A nanobody against ketosteroid isomerase

The starting design was a 120-residue nanobody that sat against bacterial ketosteroid isomerase using its three complementarity-determining regions (CDRs) and one face of its framework. All structures and outcomes here were computed rather than measured, and real binding may differ.

Target sequence: MTNLEKSTTLLKQAYAAFNARDMEGALSTMHADVEWPNGMEGGTVHGHEGVREYWTRQWGMINPHVGPVSFELDSSGSVVVGVHQVVRDLSGKILLDRMVQHVYSVKEGLIQSMTIRD

Starting nanobody: QVQLVESGGGVVQPGRSLRLSCAASGFAISELIGGWYRQAPGKQRELVASIYRTPGRTNYADSVKGRFTISRDNSKNTMYLQMNSLKPEDTAVYYCATIIFESGRLRFYWGQGTQVTVSS

Co-folded model of the target and the binder:
């Protein structure tokens, strides 16, 4: 299995866990010192606790869904994921429906960092 | 320009009540998707209560259910948190927050916070 194939399997697991609100399942795909973007407030959060805090705040007010549609390596070896992002409020009304890119650094079979590329 | 300004914090004894206010400008409070968060010293910021555009839709942290009530008054463009039966564990800086859609993104906006201290 190629490194891209292994990373694709890992990242699909992460997205599925996030969409299912499986916090521990999603965190298990990440290094303990992961760097994760805080797209709604700016900057980055660090580690499993930073991600847990950020996602818990987010899920208290909105219902996001992130659907990966493509996976490829860039020239630096990062994994670039095309993502269909749909965000609803908790009553189900769509607030946002767009395509974005997520760029991952995967190290030793776990997510080390992610950045959002618009 | 979106702004949120909290007020109404103070020092009170256990079992007493406080009402916090969050005055909004730059958007109509009837469109607010947000609520109240709090942060105690050395702790992470946590959701306390949220309110949706749909009237009557609210959500509360388990630790405050039955004691706290979130509401809004559209004529004053203000959101409220009525805090009854206060406990020392409720001691924190309280923040109001909203989500605004702008320039193709969802953004959190936060107030600067108001201190609530519950001590005997």

Numbering runs sequentially along each chain, not by an antibody scheme, and residues belong to the binder unless labelled as the target's.

In CDR3, I99 and F108 lay against target M40 and M61, while L106 rested on target V87, L95 and L96. Framework residues Y37 and W110 met the helix carrying target R57. I33 of CDR1 touched target L95, and Y52 of CDR2 touched target L90. Each trial altered the best design so far, called the parent.

In trial 1, I33V was predicted to make the nanobody bind better. Valine kept the contact with target L95 despite being a carbon shorter, and R107 gained a hydrogen bond to the backbone of target M40. The smaller side chain may have let the loops settle differently. V33 was carried forward.

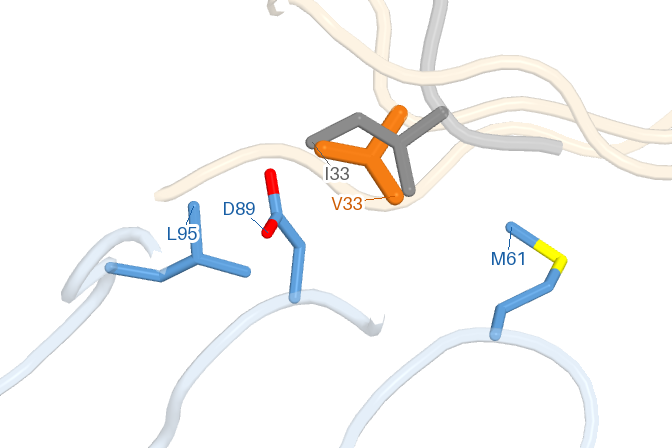
I33V beside target M61, D89 and L95, with the old side chain gray, the new one orange and target residues blue. Throughout, dashed lines are the polar contacts of just the one model drawn; the discussion ignores those that don't recur across predictions.

Trial 2 tested F108R, and the variant's modelled binding was far weaker than the parent's. F108 had made a backbone-to-backbone hydrogen bond with target M40 and nestled among target M40, E41, R57, Q58 and M61. The variant could not be placed reliably, perhaps because burying a charge beside two methionines is costly.

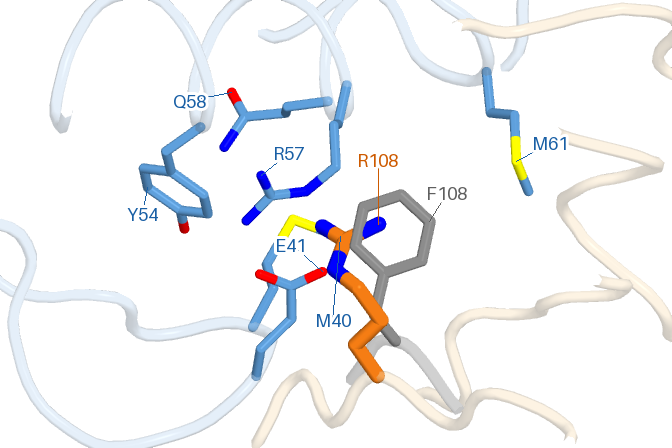
F108R laid onto the parent's pose, among target M40, E41, R57, Q58 and M61.

After N59T in trial 3, the predicted affinity was far lower. N59, in CDR2, had no consistent contact with the target, yet the variant had no dependable binding position. The contacts do not explain this result.

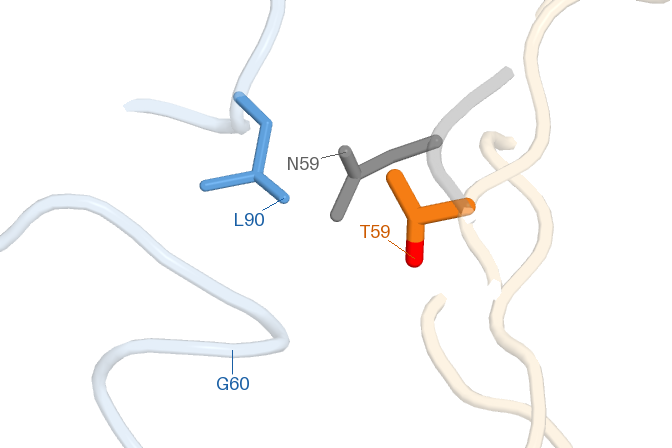
N59T near target G60 and L90.

The G35I variant of trial 4 was expected to bind far more weakly than the parent. This CDR1 glycine had only grazed target M61, and with isoleucine the complex became uncertain. There was probably too little room for a branched side chain.

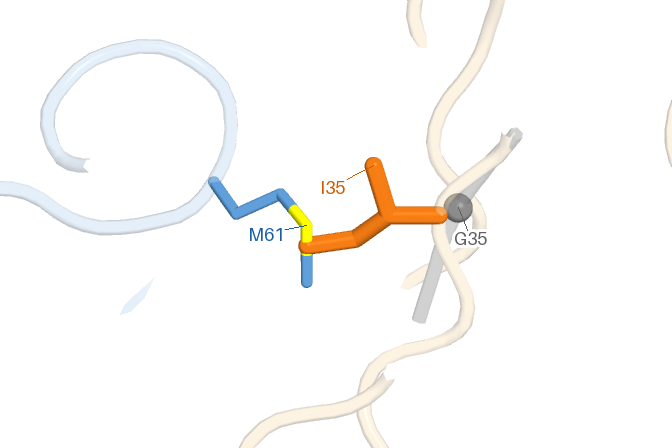
G35I laid onto the parent's pose, beside target M61.

In trial 5, R107I made computed binding far worse. The CDR3 arginine had been hydrogen bonded to the backbone of target M40, and the variant found no reliable fit. Isoleucine may have disturbed that bond or the shape of the loop.

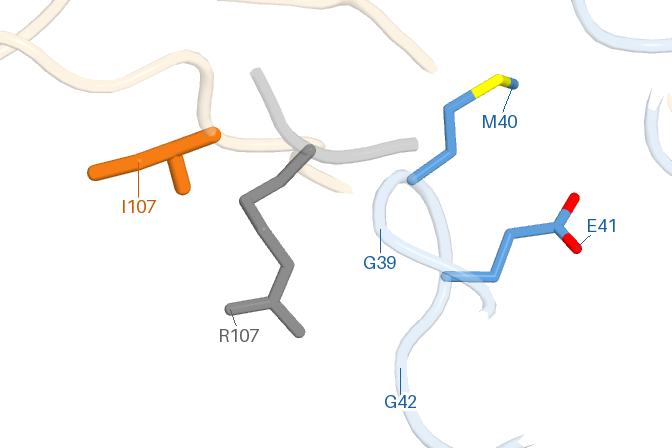
R107I beside target G39, M40, E41 and G42.

Trial 6 tested F101L, and the variant was predicted to bind tighter than the parent. In CDR3, phenylalanine had pressed on target L96, whereas leucine only brushed target L95 and L96. Meanwhile V33 reached target M61, so removing the ring may have eased the fit elsewhere. L101 was kept.

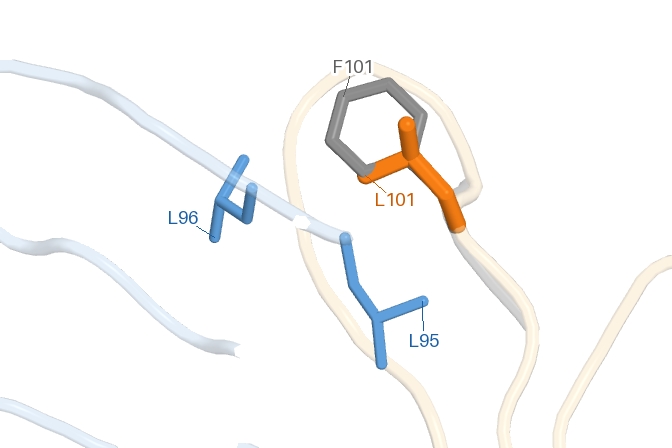
F101L beside target L95 and L96.

After the binder's R57Y mutation in trial 7, the modelled affinity was higher. The CDR2 arginine had touched target S91. Tyrosine preserved that contact, lay against target L90 and hydrogen bonded to its backbone, although V33 drew away from target M61. A ring tipped with a hydroxyl plausibly suited a loop offering both a nonpolar side chain and exposed backbone. Y57 joined the parent.

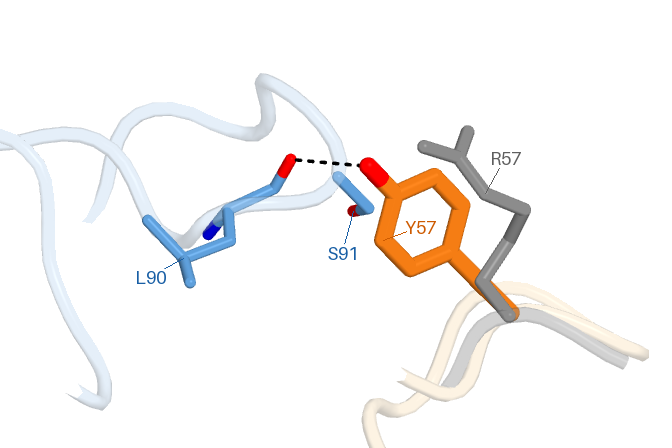
The binder's R57Y beside target L90 and S91.

The R105Y variant of trial 8 was expected to bind about as tightly as the parent. The CDR3 arginine had skimmed target G39, while tyrosine leaned on target R98 and D118 and hydrogen bonded to the latter. These contacts may only have repaid the cost of displacing water from charged groups. R105 stayed.

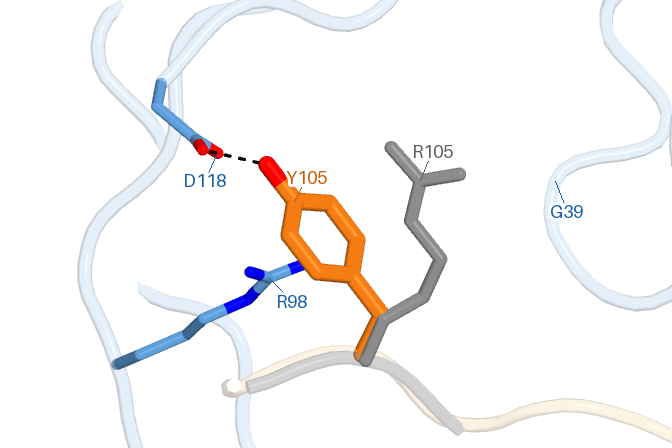
R105Y near target G39, R98 and D118.

In trial 9, F108R was applied to the updated parent and made predicted binding far worse. Phenylalanine had still occupied its site by target M40 and M61, and arginine again left the complex unresolved. The intervening mutations had apparently made this site no more welcoming to a charge.

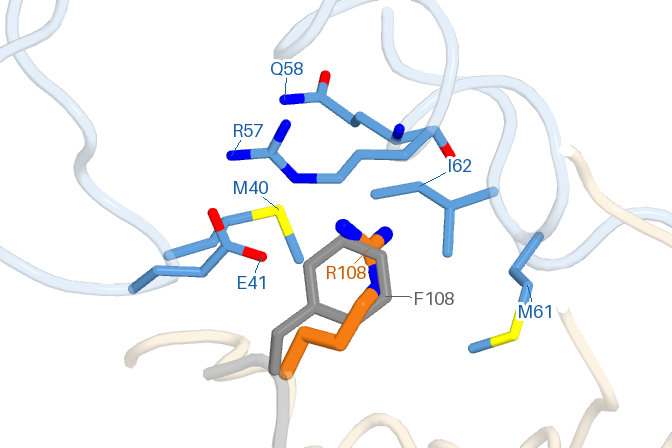
F108R laid onto the parent's pose, among target M40, E41, R57, Q58, M61 and I62.

Trial 10 combined Y52F and F108M, and the variant's computed binding was tighter than the parent's. F52 retained tyrosine's contacts with target D89 and L90 and added target M61. M108 gave up target E41, R57 and Q58 but kept the backbone bond to target M40 and the packing against both methionines. Elsewhere, Q44 gained a hydrogen bond to target E53, and S50 one to the backbone of target G60. Both new side chains plausibly suited the nonpolar surface around target M61, but neither can be credited alone. Both were carried forward.

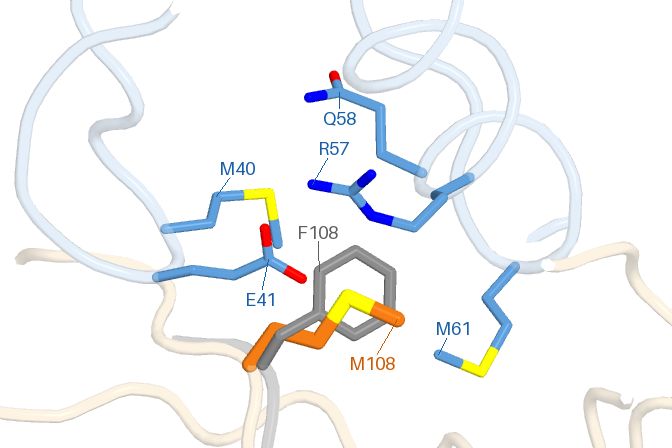
F108M among target M40, E41, R57, Q58 and M61.

After R53F in trial 11, the predicted affinity was about the same. The CDR2 arginine had placed a positive charge near target K93, and phenylalanine packed against that lysine instead. The repulsion may have been mild to begin with, since flexible, solvated side chains can avoid one another. The parent was retained.

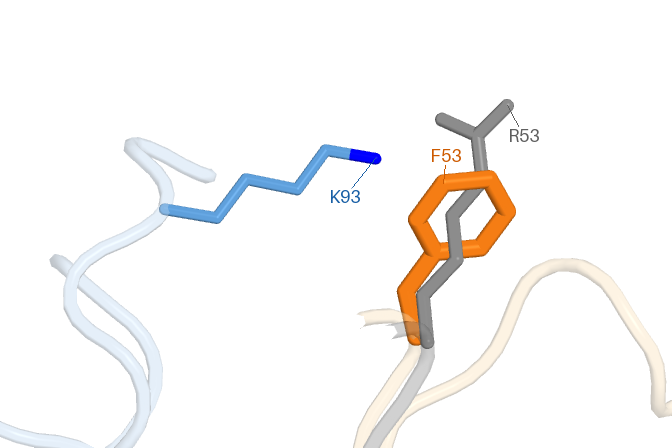
R53F beside target K93.

The variant carrying R53L and P55K in trial 12 was expected to bind about as tightly as the parent. L53 likewise replaced the like-charge pairing with packing on target K93, while position 55 made no lasting contact as either residue. V33 gained target M61, but Y57 lost its hold on target L90 and M108 lost target M61. Gains and losses may have cancelled, and neither mutation was kept.

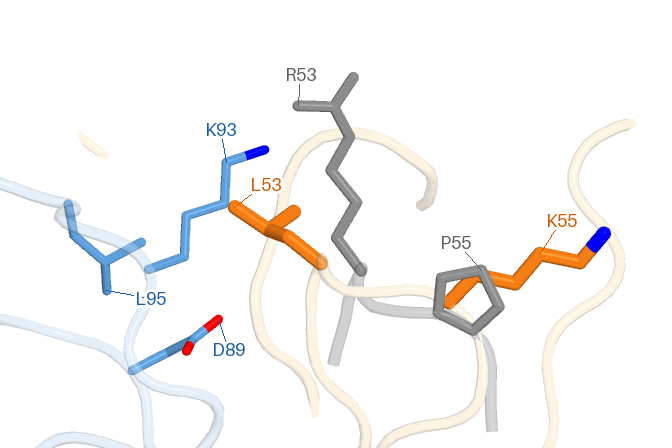
R53L and P55K with target D89, K93 and L95.

In trial 13, A97R made modelled binding far worse. Alanine, at the base of CDR3, had lightly touched target M61, and the variant had no trustworthy placement. A long, charged side chain probably could not fit there.

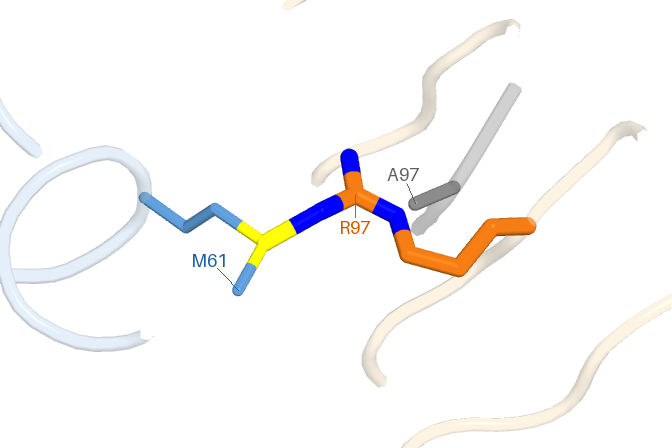
A97R beside target M61.

Trial 14 tested R107G, and the variant was predicted to bind far more weakly than the parent. Arginine now only grazed target G39 and M40, and glycine still grazed the latter. Farther away, L47 gained target M61, but V33 left target L95, Y37 lost its hydrogen bond to the backbone of target R57, and Q44 lost its bond to target E53. Together with R107I, this suggests that arginine helped hold CDR3 in a shape that seated the wider interface.

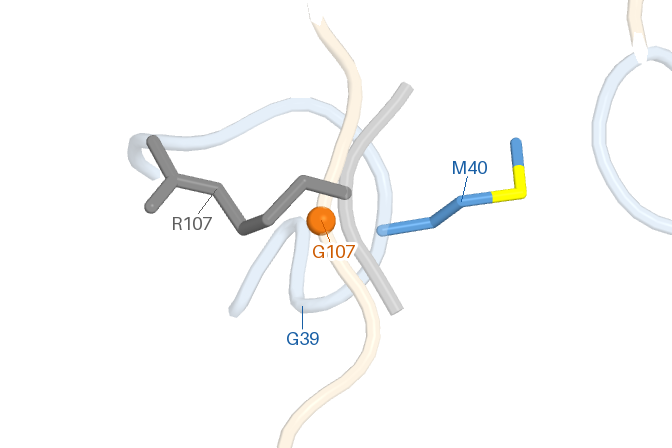
R107G beside target G39 and M40.

After F52D in trial 15, the computed affinity was about the same. Aspartate gave up target M61 and L90 and sat near the like charge of target D89, but hydrogen bonded to the side chain and backbone of target S91. R53 gained a salt bridge to target D89, a bond to the backbone of target K93 and packing on target L95. This polar network may have offset the losses, which also included the S50 bond and the packing of Y37 on target R57 and L106 on target L95. F52 stayed.

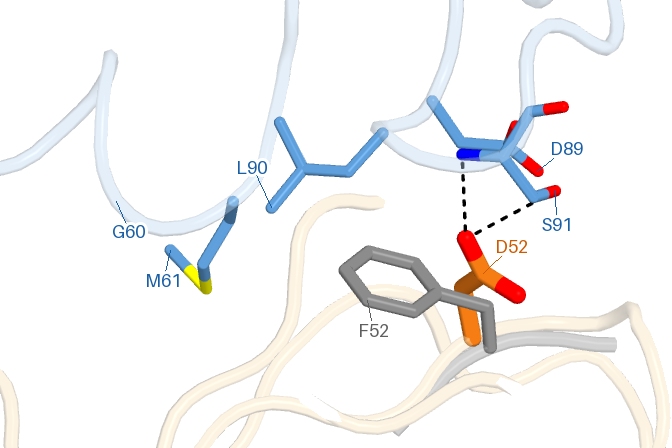
F52D among target G60, M61, D89, L90 and S91.

The variant with L101Y and M108V in trial 16 was expected to bind far more weakly than the parent. Y101 pressed on target L96, as phenylalanine once had, while V108 kept methionine's contacts and added target E41. Y37 let go of target R57 and bonded to the backbone of target G60 instead, and V33 lost target D89. New contacts of F52 with target S91 and W110 with target M61 also suggest a shifted seating, though the blame cannot be assigned to either mutation. Both were discarded.

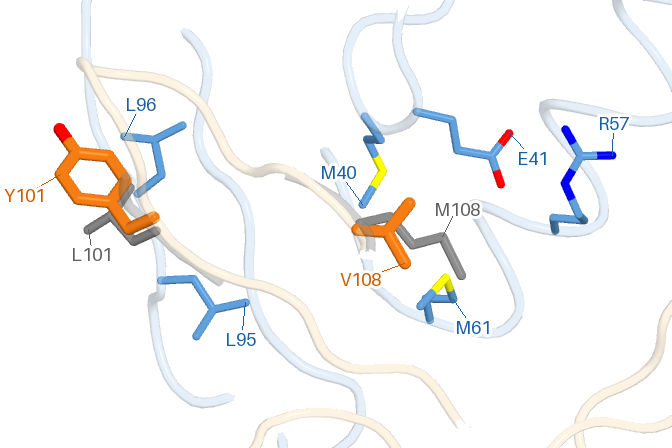
L101Y and M108V with target M40, E41, R57, M61, L95 and L96.

In trial 17, F52L made predicted binding far worse. Leucine kept target D89 and L90 but traded target M61 for S91. The Q44 and S50 hydrogen bonds disappeared, as did the contact of V33 with target D89. Leucine may have lacked both the reach of a ring and the polar compensation available to aspartate.

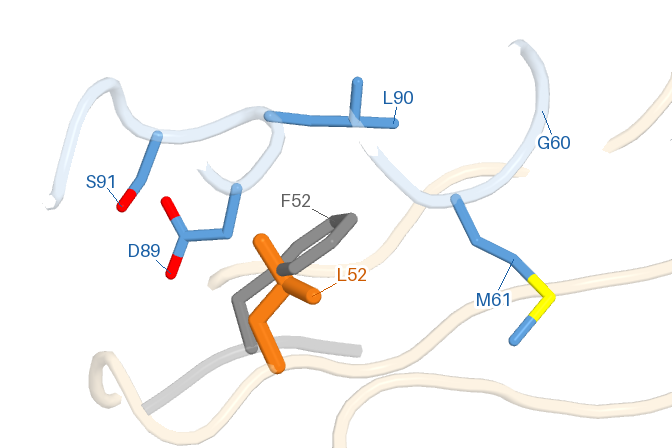
F52L among target G60, M61, D89, L90 and S91.

Trial 18 tested L106H, and the variant's modelled binding was far weaker than the parent's. Leucine had covered target V87, L95 and L96, and with histidine no convincing complex emerged. A polar ring was probably a poor match for these hydrophobic strand residues.

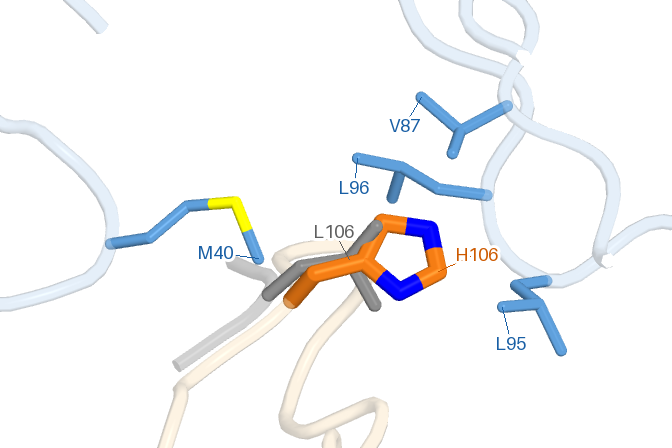
L106H laid onto the parent's pose, near target M40, V87, L95 and L96.

The best design overall came from trial 10 and carried I33V, Y52F, R57Y, F101L and F108M. It was predicted to bind far better than the start, with a confidently modelled interface.

Final nanobody: QVQLVESGGGVVQPGRSLRLSCAASGFAISELVGGWYRQAPGKQRELVASIFRTPGYTNYADSVKGRFTISRDNSKNTMYLQMNSLKPEDTAVYYCATIILESGRLRMYWGQGTQVTVSS

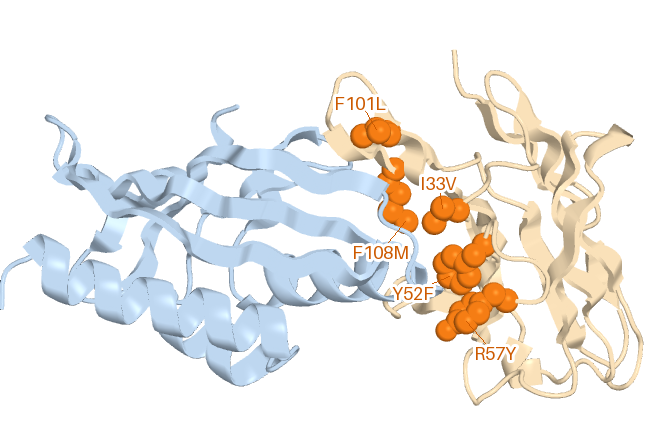
The final complex, with the target pale blue, the binder pale orange and side chains that differ from the start as orange spheres.

The predictions favor a binder that covers this target's two hydrophobic patches with nonpolar side chains. I99, M108 and F52 served the patch around target M40 and M61, while L106 and V33 served the one around target L95. Valine was preferred to isoleucine at 33, and leucine to phenylalanine at 101. Around these patches, the favored design made hydrogen bonds to the target's backbone through Y37, S50, Y57 and the main chain of M108, and to target glutamates through Q44 and W110. Position 52 did well with a ring or with an aspartate supported by polar contacts, but poorly with leucine.

The predictions also favor keeping positions 35 and 97 small, avoiding arginine at 108 and histidine at 106, and preserving N59 and R107 despite their modest contacts. Extra packing on target K93, R98 or D118, from binder positions 53 and 105, brought no predicted gain.